# Editing a nanobody against an archaeal ParE toxin

The target was the ParE toxin of an archaeal type II toxin-antitoxin system, parDE.

Target sequence: MPDERIRKVVFLDKKVEAAYLKLADATSEEQRLHSQLEEAFKELKKSNERGIKIPSKLWPKEYARLGIDNLWKYDMDNGWRLIYTLSGDKIEVMVIILEWFGHKEYAKRFGYKVG

Starting nanobody, numbered sequentially along the chain: EVQLVESGGGLVQTGDSLRLSCAASGSIDDTYNVAWFRQAPGKQRELVARVFSANAPEYADFAKVRFTISRDTAKQTVYLQMSSLRPEDTAVYYCAVFEGFSPYWGQGTQVTVSS

Computed backbone of the complex, before any changes:
């Protein structure tokens, strides 16, 4: 069911934001990825349960350094995955965009051969 | 390469305010994620506050009402304004600047709050 909290999308930092914006003016394939990310952001702003929570025992060490307590993925077309974390309270939720990967890079980051 | 030096800590009484400063040497700009962490004796280091893109702050529950994080990129400085201090806020406070997922840490500044 939809969450009544106000939801907004923010980026981890300006480098991630710039990488997203740059896709819009790049190759046709990159513009498609931009569109998929834009749709993912719209879906994540609607309510919770649009992505899949990643158990903490499965987190790559890179994310643990941030001091976050939750990690999520959102599956997109062609094996792309968006990685994000949530922060908020009873009235507002921030969806914090960390990075995105194609299938090969996602498997490498998460040690897919182990699991 | 970024080097960070925290200042503004000290011994204060319950209810007092303190402003912590974190001076950065080296070039940082608004492309970096900036944060304050703290570590009390016998406890693990924990997030106090962070600023994501678009100056969107995140706070730990204990800090949400009483603390404010900010930065002045022109001065290469990150601040933590603390008010209504309590004995449980006693800790070493660390400034962190993240290049992606890679933190640069300061040496810390001691805050001690007496009853």
């Amino acid at each position: 069911m939809p969450d009544e909290r106000i939801r907004k999308v923010v980026f981890l930092d300006k480098k991630v934001e710039a990488a997203y914006l740059k896709l819009a003016d790049a190759t046709s394939e990159e513009q498609r990825l931009h569109s998929q990310l834009e749709e993912a952001f719209k879906e994540l702003k609607k309510s919770n349960e649009r992505g899949i929570k990643i158990p903490s025992k499965l987190w790559p060490k890179e994310y643990a350094r941030l001091g976050i307590d939750n990690l999520w993925k959102y599956d997109m077309d062609n094996g792309w995955r968006l990685i994000y974390t949530l922060s908020g309270d009873k009235i507002e939720v921030m969806v914090i965009i960390l990075e995105w990967f194609g299938h090969k890079e996602y498997a490498k980051r998460f040690g897919y051969k182990v699991g | 390469e970024v080097q960070l030096v925290e200042s503004g800590g000290g011994l204060v009484q319950t209810g007092d305010s303190l402003r912590l400063s974190c001076a950065a040497s080296g070039s940082i700009d608004d492309t970096y994620n900036v944060a304050w962490f703290r570590q009390a004796p016998g406890k693990q280091r924990e997030l106090v506050a962070r600023v994501f893109s678009a100056n969107a702050p995140e706070y730990a529950d204990f800090a949400k009402v009483r603390f404010t994080i900010s930065r002045d990129t022109a001065k290469q400085t990150v601040y933590l304004q603390m008010s209504s201090l309590r004995p449980e806020d006693t800790a070493v406070y660390y400034c962190a600047v993240f290049e992606g997922f890679s933190p640069y840490w300061g040496q810390g500044t001691q805050v001690t709050v007496s009853s």

All structures and binding effects here are computed estimates, and experiments would be needed to confirm them.

1. The first variant was G100->F, in the nanobody's CDR3, where glycine lightly touched target L12, D13 and L66. The modelled interface deteriorated sharply, and no reliable binding arrangement emerged. Glycine has no side chain and permits unusual backbone angles, so phenylalanine may have crowded the site or distorted the loop. The starting design remained the template, the best design so far and the basis for the next edit.

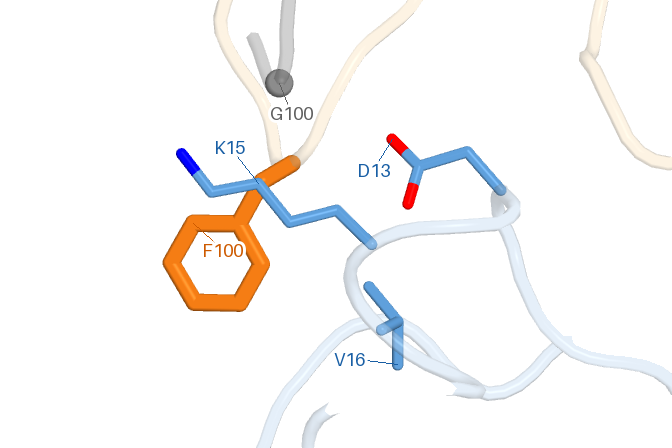
G100->F near target D13, K15 and V16, with the old side chain in gray, the new one in orange and target residues in blue. Here and below, any dashes link polar atoms that lie close in one sampled model; the text goes by what most predictions agree on, which may be fewer bonds.

2. T31->S removed a methyl group from a CDR1 residue that rested against target K14 and K15. Expected affinity was essentially unchanged, and the template stayed. Serine still touched K14 but no longer K15, suggesting that the latter contact contributed little.

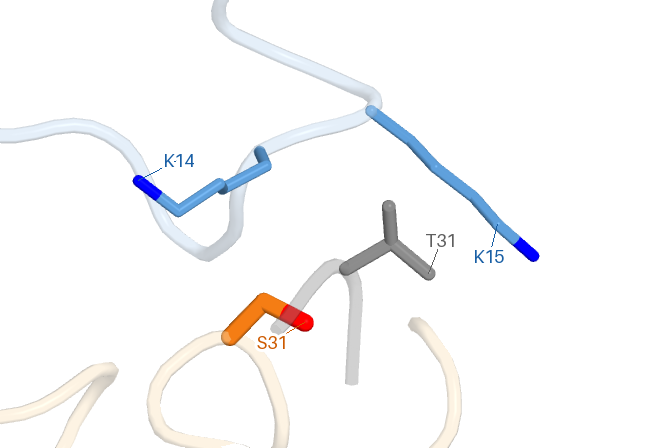
T31->S beside target K14 and K15.

3. R50->W replaced a CDR2 arginine that lay against target L66 and hydrogen-bonded to its backbone. This was expected to reduce affinity greatly, and the variant could not be placed with confidence. Arginine can reach a backbone carbonyl with a long, flexible side chain, a geometry that the rigid tryptophan ring probably could not reproduce.

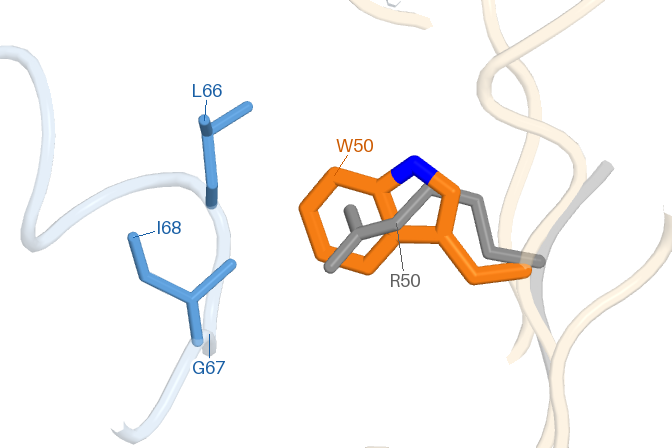
R50->W, laid onto the earlier design's pose, with target L66, G67 and I68.

4. Next came N33->T, at a CDR1 asparagine that hydrogen-bonded to the backbone of target L12. The modelled interface deteriorated. Threonine kept that bond, but the nanobody's framework residue F37 lost contact with target G67. The shorter, branched side chain may have shifted how the nanobody sat, although the local contacts did not explain the decline.

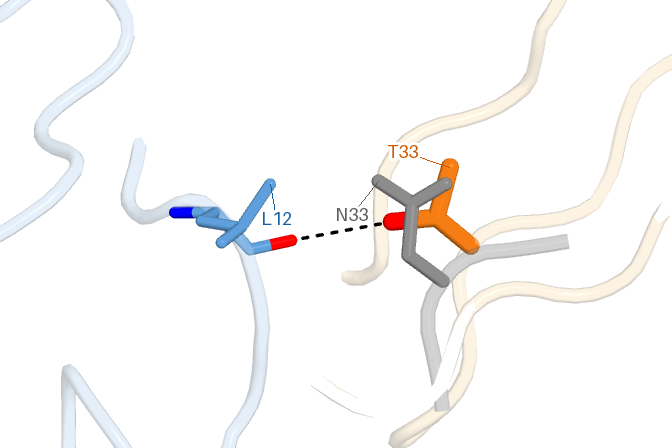
N33->T next to target L12.

5. T31->Q + F52->V + S53->I changed CDR1 and CDR2 together. In the template, T31 touched target K14 and K15, and F52 covered the hydrophobic target residues L12, M94 and I96. S53 lay against target F11 and D13 and hydrogen-bonded to the F11 backbone. The combination was expected to reduce affinity. Q31 only grazed D13, V52 kept L12 and I96 but lost M94, and I53 met D13 and K14 without the bonds to F11. Any of these losses could have contributed.

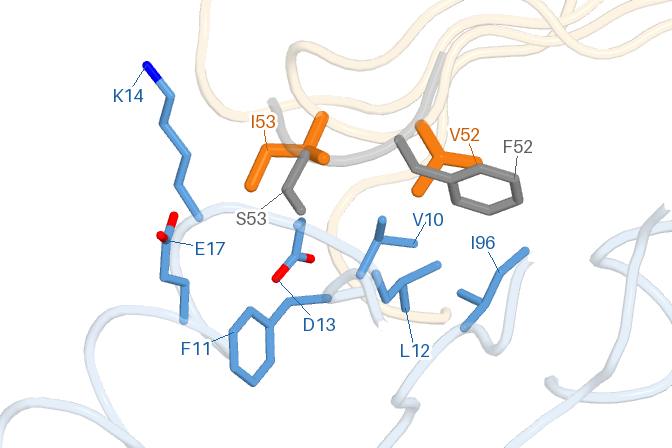
S53->I and F52->V among target V10, F11, L12, D13, K14, E17 and I96.

6. S53->L was a single edit of the serine that bonded to target F11 and touched D13. Predicted affinity fell. Like isoleucine before it, leucine lay against target D13 and K14 and lost the F11 bonds, including the one between the two backbones. A new contact between nanobody N33 and target L12 did not compensate. A small polar residue probably let CDR2 approach the target backbone more closely than a bulky hydrophobic one could.

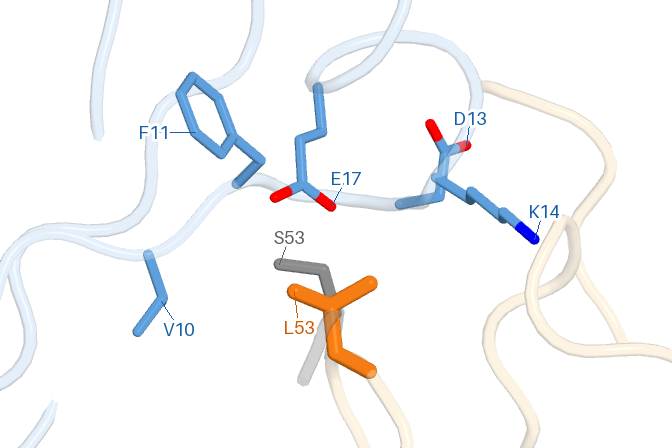
S53->L with target V10, F11, D13, K14 and E17.

7. D30->Q + N33->F + E58->Y replaced polar residues in CDR1 and CDR2. D30 had formed a salt bridge with target K14, N33 a hydrogen bond to the target L12 backbone, and E58 a hydrogen bond to target S87. The modelled interface deteriorated, and its geometry became uncertain. Glutamine lacks the charge for a salt bridge and phenylalanine has no side-chain hydrogen-bonding group, but the cost of each edit could not be separated.

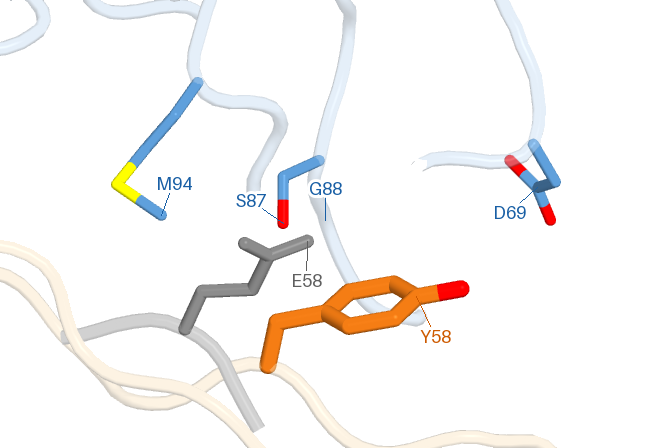
E58->Y near target D69, S87, G88 and M94.

8. With F52->D, aspartate took the place of the ring covering target L12, M94 and I96. A large drop in affinity was predicted, with no dependable model of the complex. Burying a charged carboxylate against hydrophobic side chains costs it its water without supplying a partner, which probably made aspartate a poor fit.

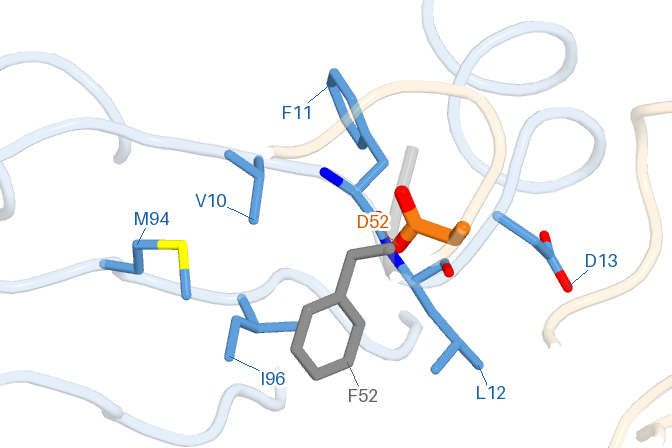
F52->D, laid onto the earlier design's pose, facing target V10, F11, L12, D13, M94 and I96.

9. G100->N returned to the glycine that brushed target L12, D13 and L66. The modelled interface deteriorated severely, leaving the nanobody's position unresolved. Since both an aromatic and a smaller polar replacement had fared badly, the constraint was more likely space or loop shape than polarity.

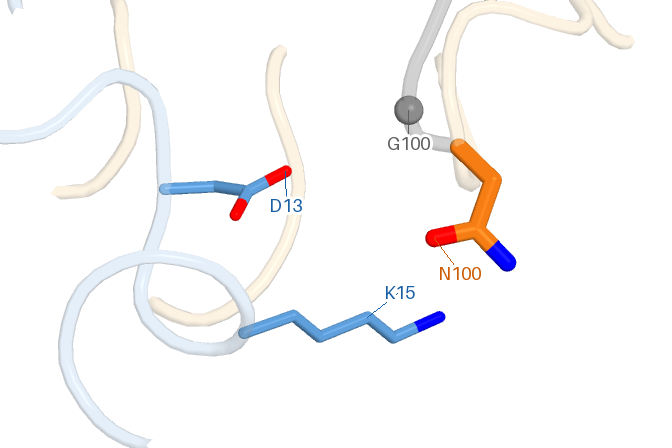
G100->N beside target D13 and K15.

10. T31->G + N33->E + E99->S altered the residues facing the target's L12 to K15 stretch. T31 had touched K14 and K15, N33 had bonded to the L12 backbone, and CDR3 residue E99 had formed a salt bridge with K15. The variant was expected to reduce affinity substantially and gave no trustworthy complex. Serine could not keep the salt bridge, and glutamate cannot normally donate a hydrogen bond as asparagine does. Either could have mattered, though neither was tested alone.

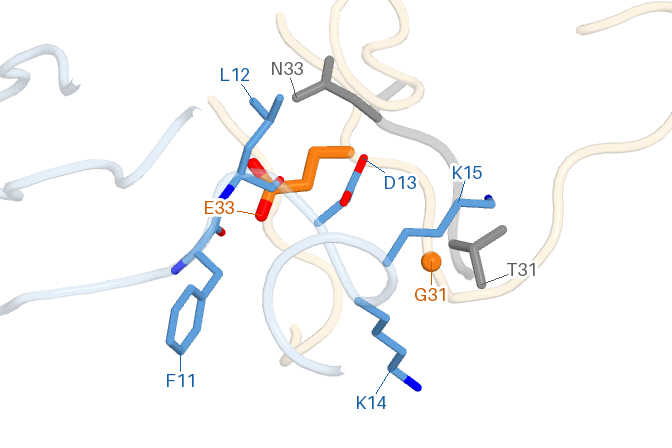
T31->G and N33->E along target F11, L12, D13, K14 and K15.

11. P103->N changed a CDR3 proline that made only slight contact with target R65. Expected affinity dropped steeply, and no convincing binding mode was found. So small a contact did not explain the result. Proline restricts the backbone, and it may have held CDR3 in a shape that its neighbors needed.

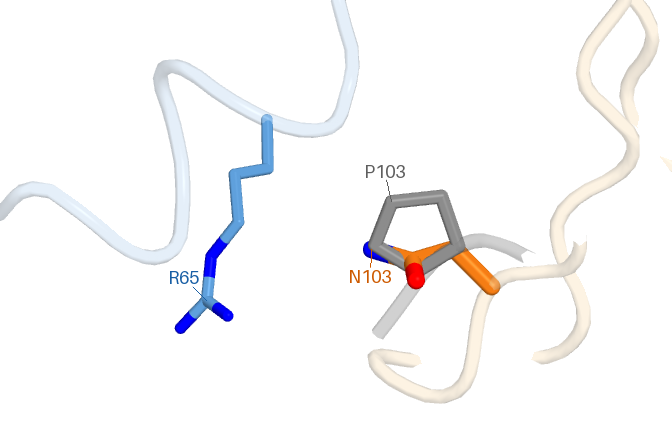
P103->N near target R65.

12. T31->Y + P57->Y + P103->E made an edit in each CDR. T31 had rested on target K14 and K15, while P57 and P103 had grazed target M94 and R65, respectively. The modelled interface deteriorated greatly, with no clear placement of the nanobody. Losing P103 was a plausible cause given the previous variant, but the bulky tyrosines may also have interfered.

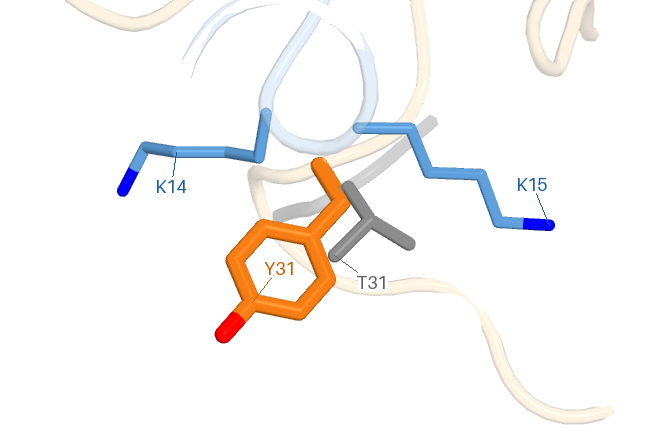
T31->Y beside target K14 and K15.

13. T31->G, this time alone, removed the side chain that touched target K14 and K15. The modelled interface held about steady, and the template was retained. The glycine backbone formed a hydrogen bond with the K14 backbone, while nanobody N33 lost its bond to target L12. The threonine side chain thus seemed dispensable, and the decline in variant 10 more likely involved N33->E, E99->S or the combination.

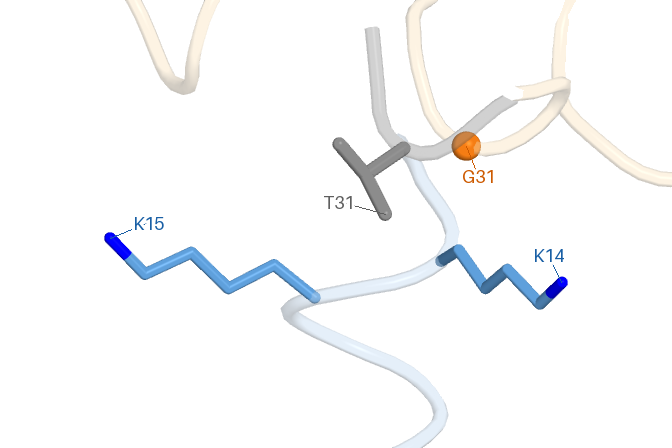
T31->G with target K14 and K15.

14. F101->Q replaced the CDR3 ring nestled among target L12, E62, Y63, L66, L98 and E99. The edit was expected to reduce affinity drastically, and the bound arrangement was uncertain. The leucines and tyrosine give this pocket a largely hydrophobic lining, which a flexible polar amide probably filled much less well than a phenyl ring.

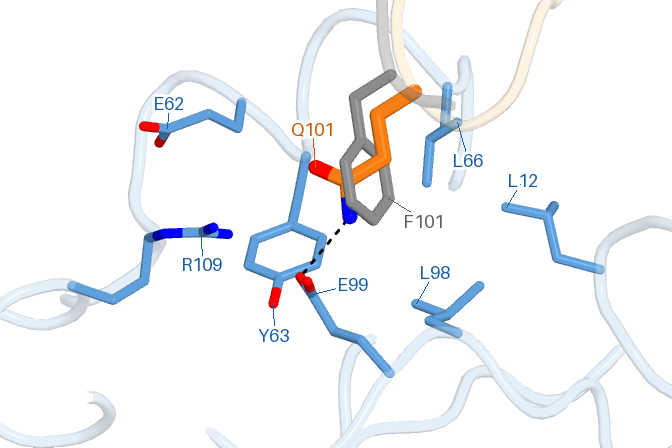
F101->Q amid target L12, E62, Y63, L66, L98, E99 and R109.

15. In F98->M, methionine replaced the CDR3 phenylalanine lying against target R65 and L66. The modelled interface deteriorated markedly, and no reliable complex resulted. Hydrophobicity alone was apparently insufficient. A flat, rigid ring may have fitted this target helix better, or helped to support CDR3.

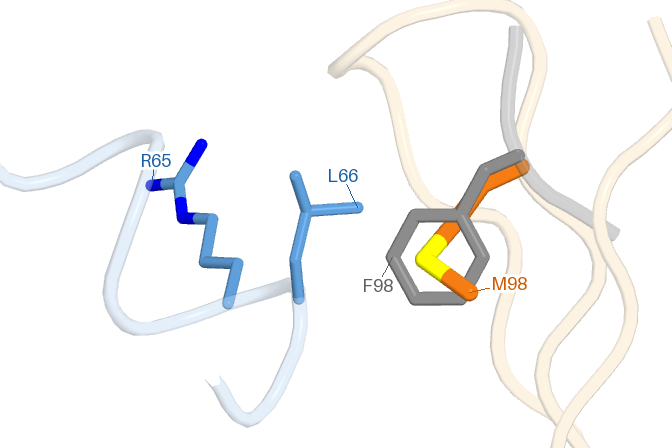
F98->M against target R65 and L66.

16. R50->T + F52->Y + G100->V edited the arginine bonded to the target L66 backbone, the ring on target L12, M94 and I96, and the glycine near target L12, D13 and L66. Predicted affinity fell a long way, and the nanobody's placement was doubtful. Threonine has far less reach than arginine, and valine again added bulk at position 100. Both positions had already proved sensitive, so little could be concluded about tyrosine at 52.

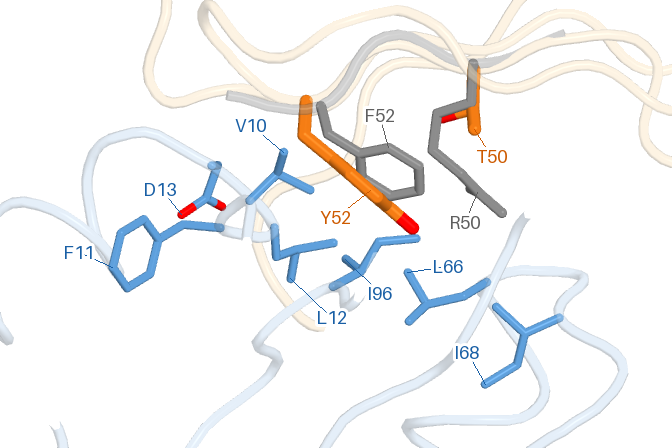
F52->Y and R50->T, laid onto the earlier design's pose, with target V10, F11, L12, D13, L66, I68 and I96.

17. F52->Q + S53->R + E99->D followed. F52 had covered target L12, M94 and I96, S53 had bonded to target F11, and E99 had paired with target K15. These edits were expected to reduce affinity strongly, and no credible binding geometry emerged. A polar group on the hydrophobic patch, a large residue at 53 and a shorter acid at 99 were all possible causes.

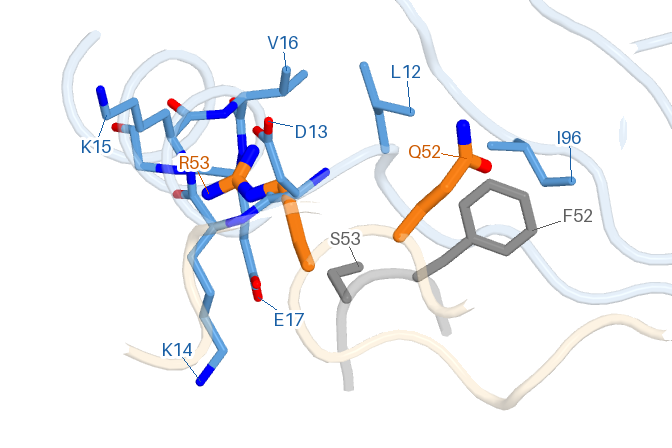
S53->R and F52->Q, laid onto the earlier design's pose, near target L12 through A18 and I96.

18. T31->S + F52->L + A54->S changed the threonine on target K14 and K15, the ring on target L12, M94 and I96, and a CDR2 alanine with no consistent target contact. The variant was expected to enhance affinity and became the template. L52 kept the hydrophobic contacts and added target V10, which S54 also brushed, while S31 lightly touched target D13, K14 and K15. Elsewhere, nanobody F37, E58 and K64 gained contacts with target L66, M94 and D89, respectively. Leucine may have let CDR2 settle more snugly. T31->S had been neutral alone, which pointed toward the CDR2 edits, but neither was isolated.

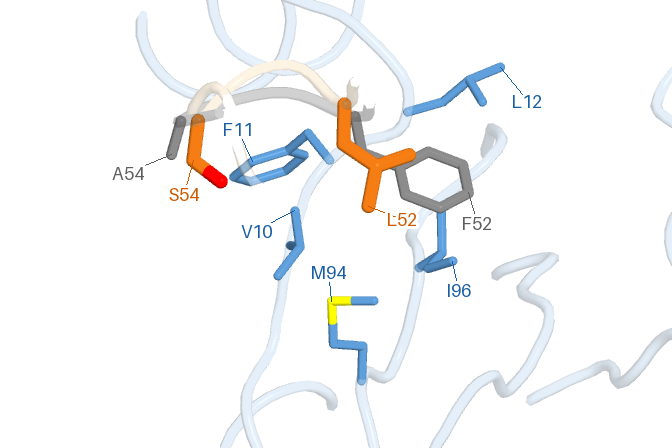
F52->L and A54->S with target V10, F11, L12, M94 and I96.

19. P57->I, made on the new template, replaced the CDR2 proline that grazed target M94. The modelled interface improved, and the edit was kept. Isoleucine itself still only grazed M94, but nanobody A56 now rested on that residue and S53 hydrogen-bonded to the target K14 backbone. Meanwhile, nanobody L52 lost contact with target V10 and L12, and D30 no longer lay closely against K14. The gain was probably indirect, with removal of proline allowing CDR2 to rearrange.

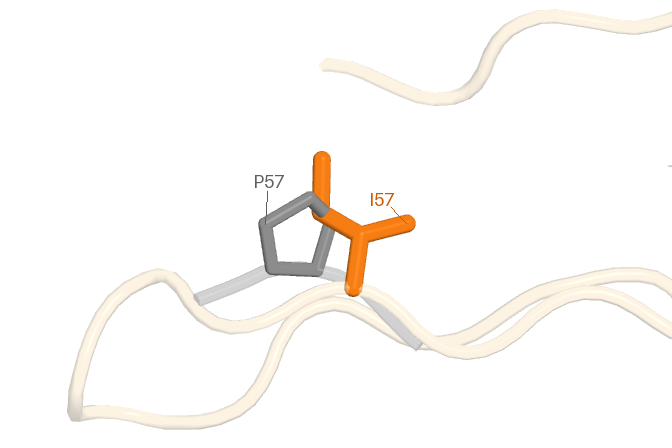
P57->I, with no target residue close enough to be drawn.

The best design carried T31->S + F52->L + A54->S + P57->I. It was expected to enhance affinity greatly over the start, although its modelled interface was only moderately certain.

Final nanobody sequence: EVQLVESGGGLVQTGDSLRLSCAASGSIDDSYNVAWFRQAPGKQRELVARVLSSNAIEYADFAKVRFTISRDTAKQTVYLQMSSLRPEDTAVYYCAVFEGFSPYWGQGTQVTVSS

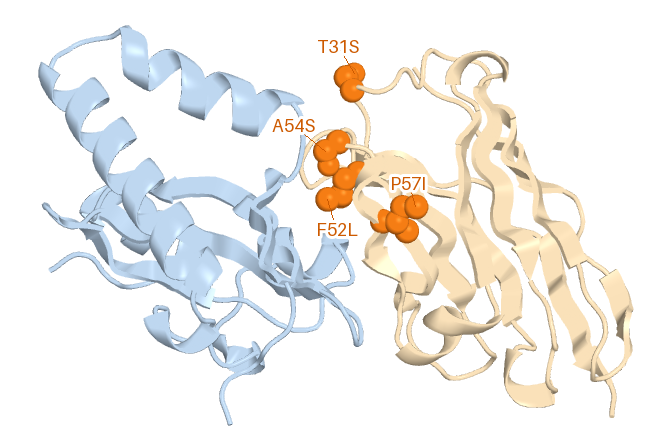
The final complex, with the target in pale blue, the nanobody in pale orange and the side chains that differ from the start as orange spheres.

Against this target, the predictions favored an aromatic CDR3, with F101 in the pocket lined by target L12, Y63, L66 and L98, and F98 on target L66. They also favored keeping nanobody G100 and P103, probably for fit and loop shape. In CDR2, they favored a hydrophobic residue at 52 facing target I96, leucine in the best design, along with a small polar serine at 53 and isoleucine over proline at 57. Nanobody R50 and N33, bonded to the backbones of target L66 and L12, were best left alone. The D30 salt bridge to target K14 and the E58 contact with target S87 persisted, though neither was tested singly, while position 31 tolerated serine or glycine. The changes to avoid, according to the predictions, were a charge on the hydrophobic patch at 52, bulk at 53 or 100, tryptophan at 50, and flexible substitutes for the CDR3 rings.